Reading a minibinder interface on UPF0179 protein DRN81_01025

The target is UPF0179 protein DRN81_01025 from the TACK group, possibly one domain of it, and the binder is a helical protein of 64 residues. Every structure and binding outcome here is a prediction, with no measured affinity behind it.

Target sequence: MKTLVSAELTKVGEKFIHAGMANVCKKCRLKKVCMGNLKIGRIYKIVKIYDKIFPCEIYGSVKLAEVEPAPLLIAYPSSKVISNALMTYSQIPCDISDCEYFGYCGKVRGLKEGDKFKIVKVAIEKIRCRKGYDLKLLEVQPIV

Starting design: ASRLAILRSLFRKFIEKFVSELGKEYAEEVERRFTERGLREFFRLFGRGLQRAFERFVRRELRA

Predicted structure:
């Protein structure tokens, strides 16, 4: 899917969170190309950058790029793991913010409730959970 | 005002003008605890291009 990325310091393989429209973007003629194909709060990986440069009030200049949903690491209940299936993300209720897995569990970035994903591999079969949940750490590929 | 307080104020101003509602949510924690590590992690998540934009913004504001 196509979007616009900063022309400066951006390279293929870089991941970023799509944050949506800033106030300065409301009158931008490139708004649809920049925002229209991505979902807010999801993480994307740049797979191709085109040479043409366009002006941008935030970055100074931007380039057209092709991106895809980035693979992510998430904690997930072992009982819900189904190989080769389209899975649905549901947030694990946990607010232990100093937990070593908090960014994968209680505050996941790049997935929202109801998002679909496939399992790429099991990174850790069982992680330590202070709440006693039975969790795996998965590498996942978000869909769409 | 201290140097840190000035930078914190400029960060807030930058976020309000150039960053979306989602980015403002992430920025609230960074602004509250306002540390060098927190800033670095914020710009790592949102991209180095945004960090460069912030650096230019700070430079312009401090020359005024």

The binder's Phe18 rests on the target's Val24 and Ile58, while binder Ser20 and Leu22 meet the loop around target Ala19. Binder Tyr26, Leu45 and Phe46 gather at target Ile17, with Leu45 also making a backbone hydrogen bond to it. In the binder's fourth helix, Leu50 lies against target Tyr59, and Arg52 and Arg56 form salt bridges with target Glu8. Each round edits the working design, the best so far, and is compared with it.

What does K17W+F46L do to the starting design? Result: it is expected to reduce affinity sharply. Binder Lys17 only grazes the target near Asn23, whereas Phe46 sits on target Ile17 and Ala19. The variant has no reliable pose, so losing that ring is a plausible cause but cannot be separated from adding tryptophan.

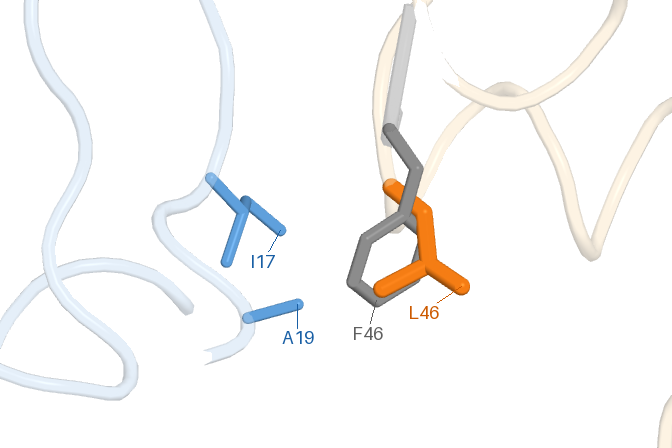
F46L beside target Ile17 and Ala19, with the old side chain gray, the new one orange and target residues blue. Dashes in these pictures mark polar contacts in a single prediction; the description keeps to bonds found in a majority of the models.

How does E29K+R52V fare? Result: predicted affinity is about the same, and the working design stays. Binder position 29 has no steady contact with either charge. Val52 gives up the salt bridge to target Glu8 but still touches target Leu9, suggesting that this bridge is dispensable.

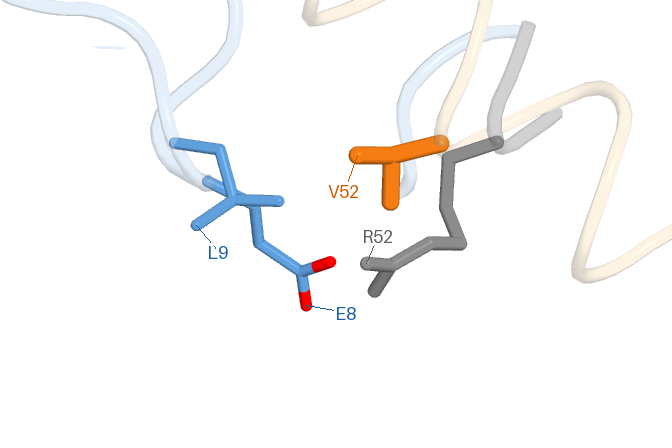
R52V with target Glu8 and Leu9.

What about E29D+G47H? Result: the model sees no real change, so neither edit is kept. Binder Asp29 stays off the target, while His47 reaches target Val5, Phe16 and Tyr59, where glycine only brushed Glu14. Binder Arg48 gains a salt bridge to target Glu14 and Arg52 loses its packing on target Glu8. New contacts need not add up to a gain.

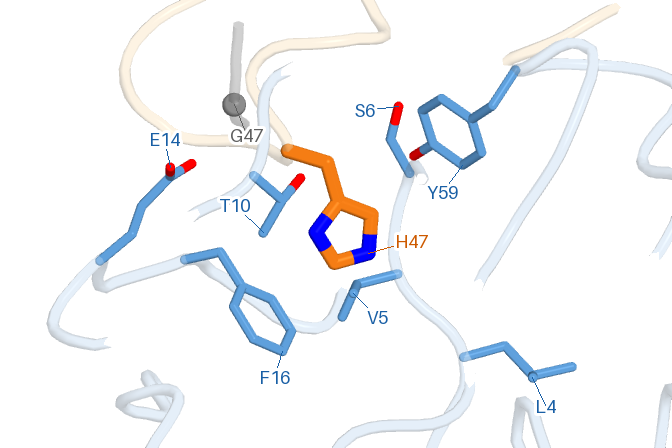
G47H among target residues including Val5, Glu14, Phe16 and Tyr59.

Where does S20L+A53L lead? Result: this variant is less likely to bind, by the model. Binder Ser20 had hydrogen-bonded to the backbone of target Ala19, which a leucine side chain cannot do, and Ala53 had just reached target Ile58. With no dependable pose, the loss cannot be assigned to either leucine.

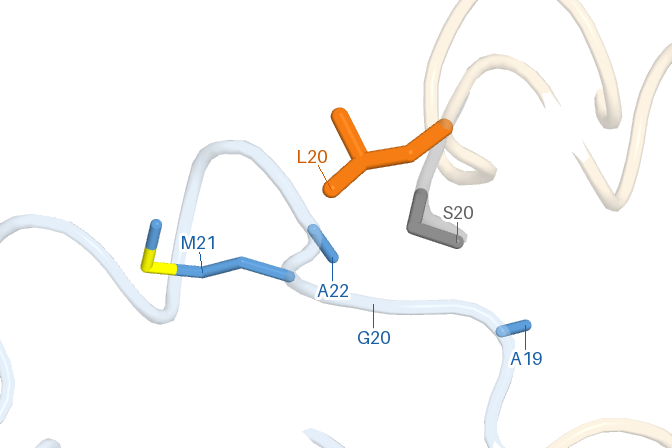
S20L beside the target loop from Ala19 to Ala22.

What happens with G49Y+L50Y? Result: the pair is expected to reduce affinity. Binder Gly49 skims target Ser6, Glu8 and Tyr59, and Leu50 leans on that same tyrosine. Adjacent aromatic rings may be too bulky here, though the model finds no convincing pose to show it.

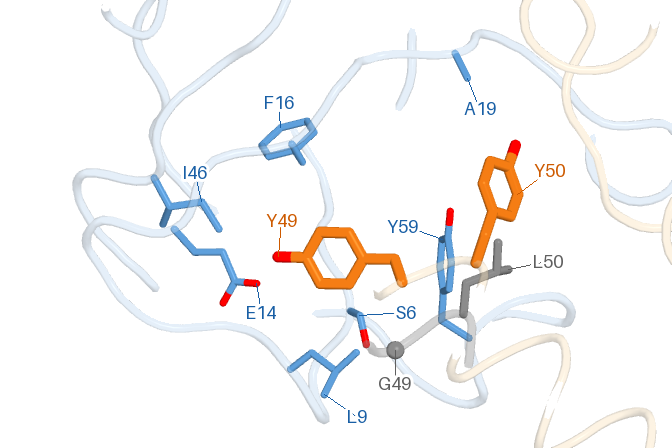
G49Y+L50Y with target residues including Ser6, Leu9, Phe16 and Tyr59.

How does V19Y+R52H compare? Result: predicted binding is essentially unchanged, and the edits are set aside. Binder Tyr19 settles on target Ala19, where valine had only grazed Ala22. His52 trades the salt bridge with target Glu8 for a hydrogen bond and stays on Leu9. Again, position 52 seems to manage without arginine.

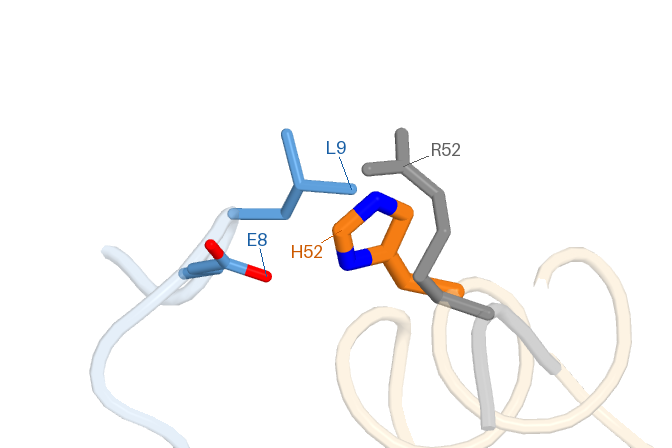
R52H with target Glu8 and Leu9.

What follows from G47L+L50I? Result: by the model, binding becomes far less likely, and no trustworthy pose remains. Binder position 47 has already accepted histidine, so size alone is a poor explanation. Isoleucine branches closer to the backbone than Leu50 does and may fit target Tyr59 badly, but either edit could be responsible.

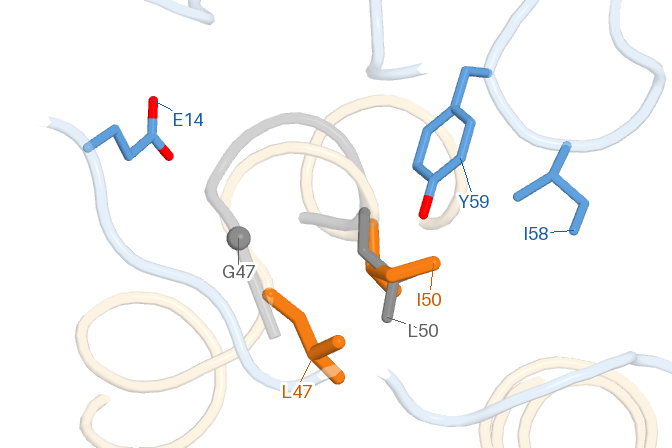
L50I and G47L, laid onto the earlier design's pose, with target Glu14, Ile58 and Tyr59.

And V19Q+L50D? Result: a large drop in affinity is expected. Binder Val19 has little contact to lose, whereas Asp50 puts a charge where leucine covered target Tyr59. Burying a carboxylate is generally costly, which makes it the likelier cause, although there is no reliable pose to check.

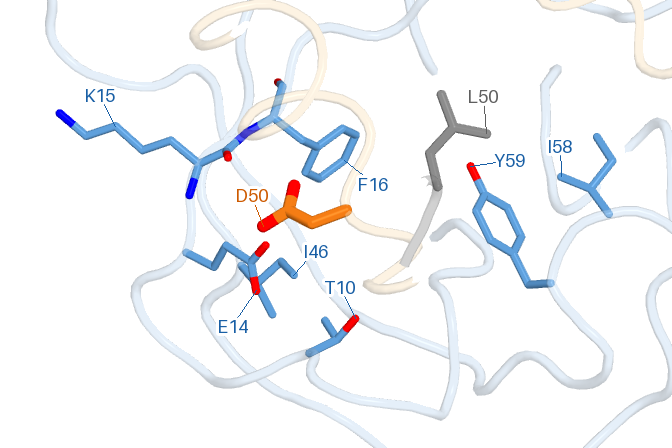
L50D, laid onto the earlier design's pose, with target residues including Phe16, Ile58 and Tyr59.

What does F18Y+E21P bring? Result: it is expected to enhance affinity and becomes the working design. Binder Tyr18 keeps the phenylalanine's hold on target Val24 and Ile58. Pro21 lightly touches target Met21, where glutamate had no steady partner. The contacts change little; proline may help by stiffening the start of the second helix.

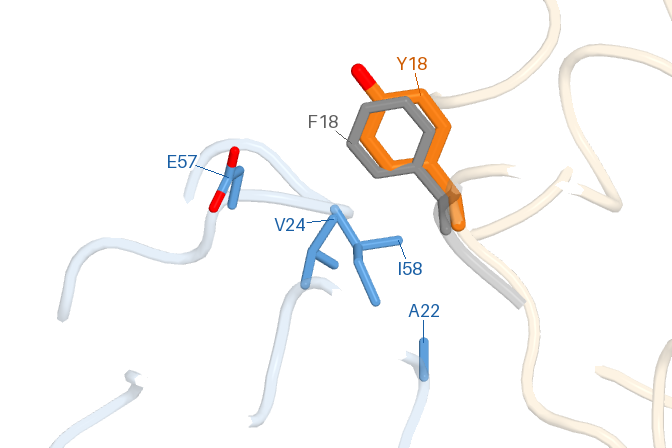
F18Y with target Ala22, Val24, Glu57 and Ile58.

How does L22N+F46W turn out? Result: the model makes it less likely to bind than the working design. Binder Asn22 keeps target Ile40 but lets go of Ala19. Trp46 retains target Ile17 and Ala19, yet its binder neighbor Leu45 stops packing on Ile17. The larger ring may disturb this cluster, or asparagine may be too polar for its surroundings.

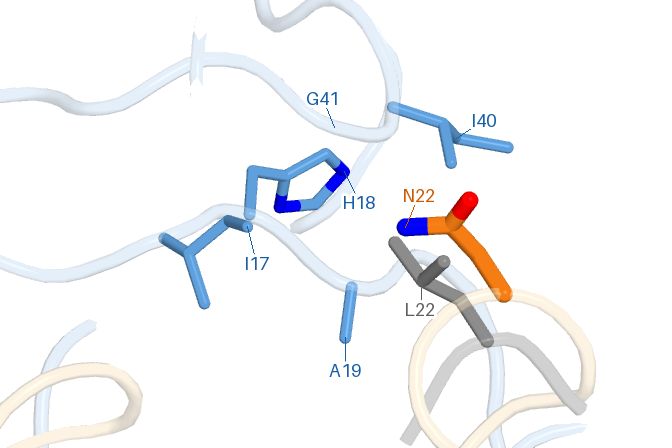
L22N with target residues including Ile17, Ala19 and Ile40.

What comes of V19N+G23A? Result: the variant is more likely to bind, by the model, and both edits are carried forward. Binder Asn19 now lies against target Asn23, and Leu22 gains target Ile17, although Tyr18 slips off target Val24. Ala23 loses glycine's faint touch on target Ala19, so any benefit from it may come from alanine's greater preference for helices.

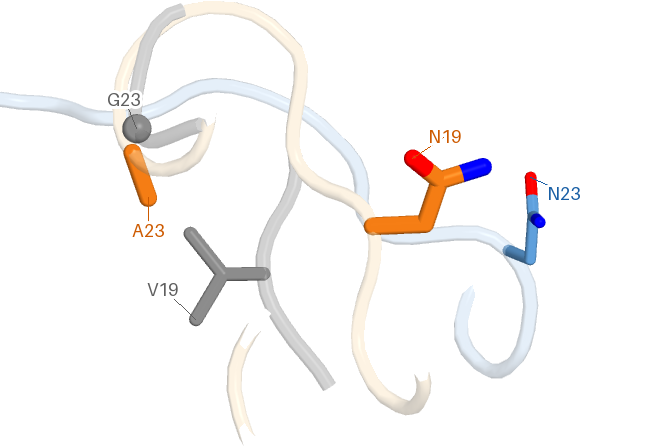
V19N+G23A with target Asn23, the old binder laid onto the new pose.

What is the effect of L50M+A53E? Result: predicted affinity falls, and the pair is dropped. Binder Met50 only brushes target Tyr59, on which leucine rested. Glu53 reaches that ring but brings its negative charge near target Glu8, and binder Arg56 loses its hydrogen bond to the Tyr59 backbone. Looser packing and repulsion could both contribute.

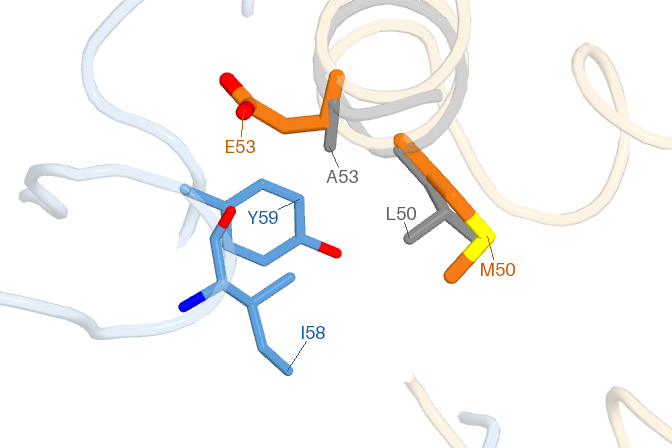
A53E and L50M with target Ile58 and Tyr59.

Where does R48W+R56V leave things? Result: expected affinity holds about level, and the working design stands. Binder Arg48 had a salt bridge to target Glu14 and a hydrogen bond to the Leu9 backbone, but sat near the like-charged target Lys11. Trp48 makes a backbone hydrogen bond with Glu14 instead. Val56 abandons target Glu8 and Tyr59, while Tyr18 regains target Val24. The gains and losses may cancel.

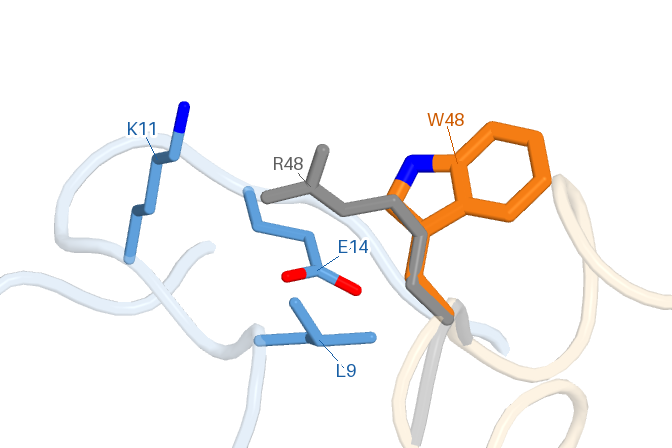
R48W with target Leu9, Lys11 and Glu14.

What about S20F+L22G? Result: these edits are expected to enhance affinity, and they join the working design. Binder Phe20 exchanges serine's hydrogen bond for packing on target Ala19, Ala22 and Ile58. Gly22 gives up leucine's hydrophobic contacts but forms a backbone hydrogen bond with target Ala19, and binder Pro21 settles onto target Gly20 and Ile40. Removing one side chain while enlarging another seems to reseat this turn against the target loop.

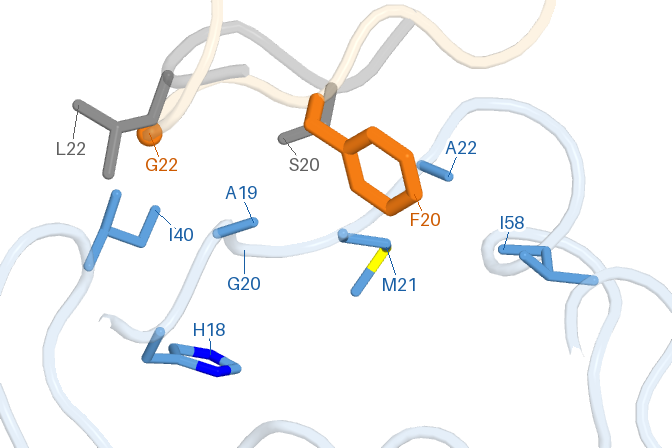
S20F+L22G with target residues including Ala19, Gly20, Ala22, Ile40 and Ile58.

What does L4N+R33N do? Result: binding is more likely, by the model, so this becomes the working design. Neither binder position has a steady target contact before or after. Binder Tyr26 recovers the packing on target Ile17 that it lost in the previous round, but the contacts do not explain how these edits bring that about.

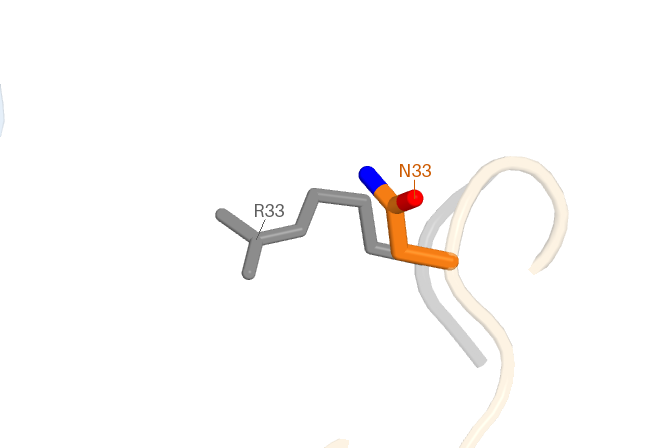
R33N, with no target residue close enough to be drawn.

How does S2V+R56K fare? Result: it is expected to reduce affinity and is not kept. Binder position 2 stays off the target. Lys56 preserves the salt bridge with target Glu8 but loses the hydrogen bond to the Tyr59 backbone. Since the variant with Val56 lost both without a net cost, that bond alone is an uncertain explanation.

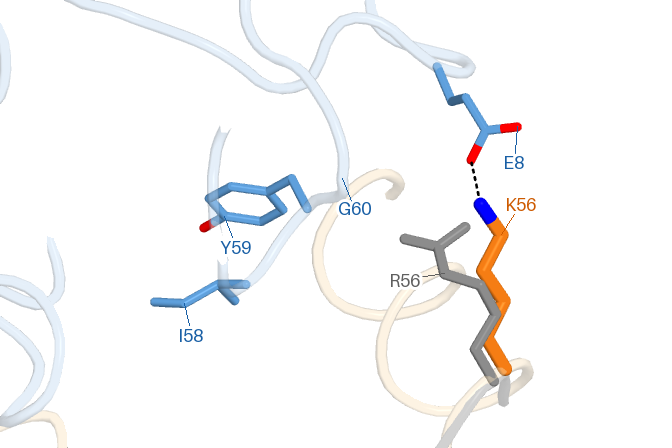
R56K with target Glu8, Ile58, Tyr59 and Gly60.

What happens with Y26F+F46I? Result: the model rates it much less likely to bind. Binder Phe26 keeps target Arg109 but leaves Ile17, Ile46 no longer reaches target Ala19, and Leu45 also stops packing on Ile17. The hydrophobic cluster around target Ile17 appears to loosen, though the edits cannot be judged separately.

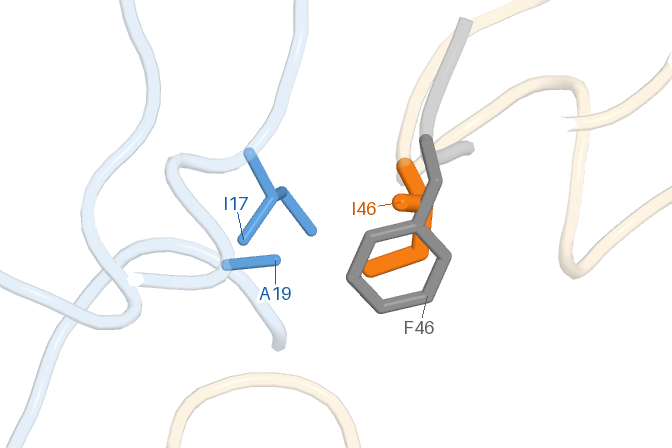
F46I with target Ile17 and Ala19.

And how does F20Y+G22L compare? Result: a steep loss of affinity is expected, leaving the working design in place. Binder Tyr20 keeps phenylalanine's partners and adds target Met21. Leu22 packs on target Ile17, Ala19 and Ile40 and retains the backbone hydrogen bond, while binder Pro21 loses Ile40. Leucine served alongside Ser20, so it may crowd the turn only beside a large ring, or the new hydroxyl may be poorly placed.

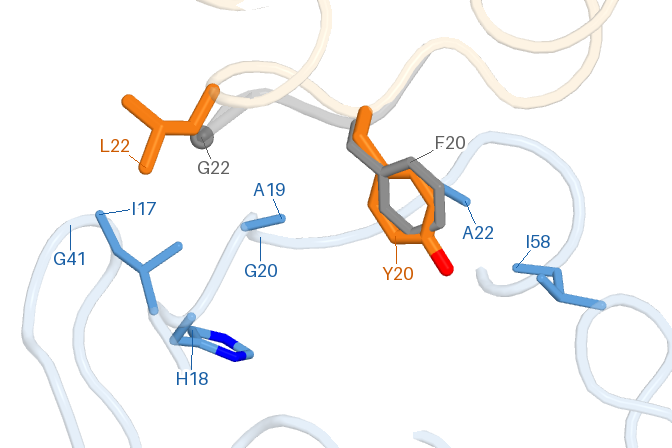
F20Y+G22L with target residues including Ile17, Ala19, Ala22 and Ile58.

The best design overall is the one reached with L4N+R33N, which also carries F18Y+E21P, V19N+G23A and S20F+L22G. By the model it is far more likely to bind than the start, and its interface is predicted with confidence.

Final design: ASRNAILRSLFRKFIEKYNFPGAKEYAEEVERNFTERGLREFFRLFGRGLQRAFERFVRRELRA

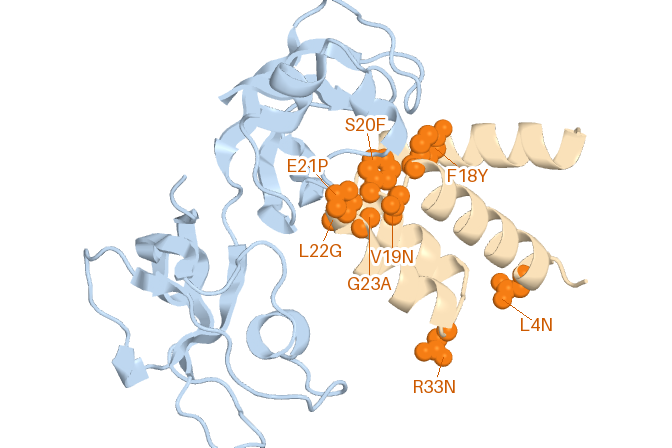
The final complex, with the target pale blue, the binder pale orange and side chains that differ from the start as orange spheres.

So what does this target want? The predictions favor aromatic rings at binder positions 18 and 20, covering target Ala22, Val24 and Ile58, followed by Pro21 against target Gly20 and Ile40 and by Gly22, whose backbone bonds to target Ala19. They favor keeping binder Tyr26, Leu45 and Phe46 around target Ile17, and Leu50 on target Tyr59 with a small Ala53 nearby. Every variant that replaces Phe46 or Leu50 does worse, though always in company with another edit.

Charged side chains complete the modelled interface: binder Glu25 and Glu29 pair with target Lys107, Glu29 also with Arg109, and binder Arg56 with target Glu8. Binder positions 48 and 52, beside target Leu9, look more forgiving. The predictions argue against an acidic residue at binder position 50 or 53, bulky rings at both 49 and 50, and tyrosine at 20 combined with leucine at 22.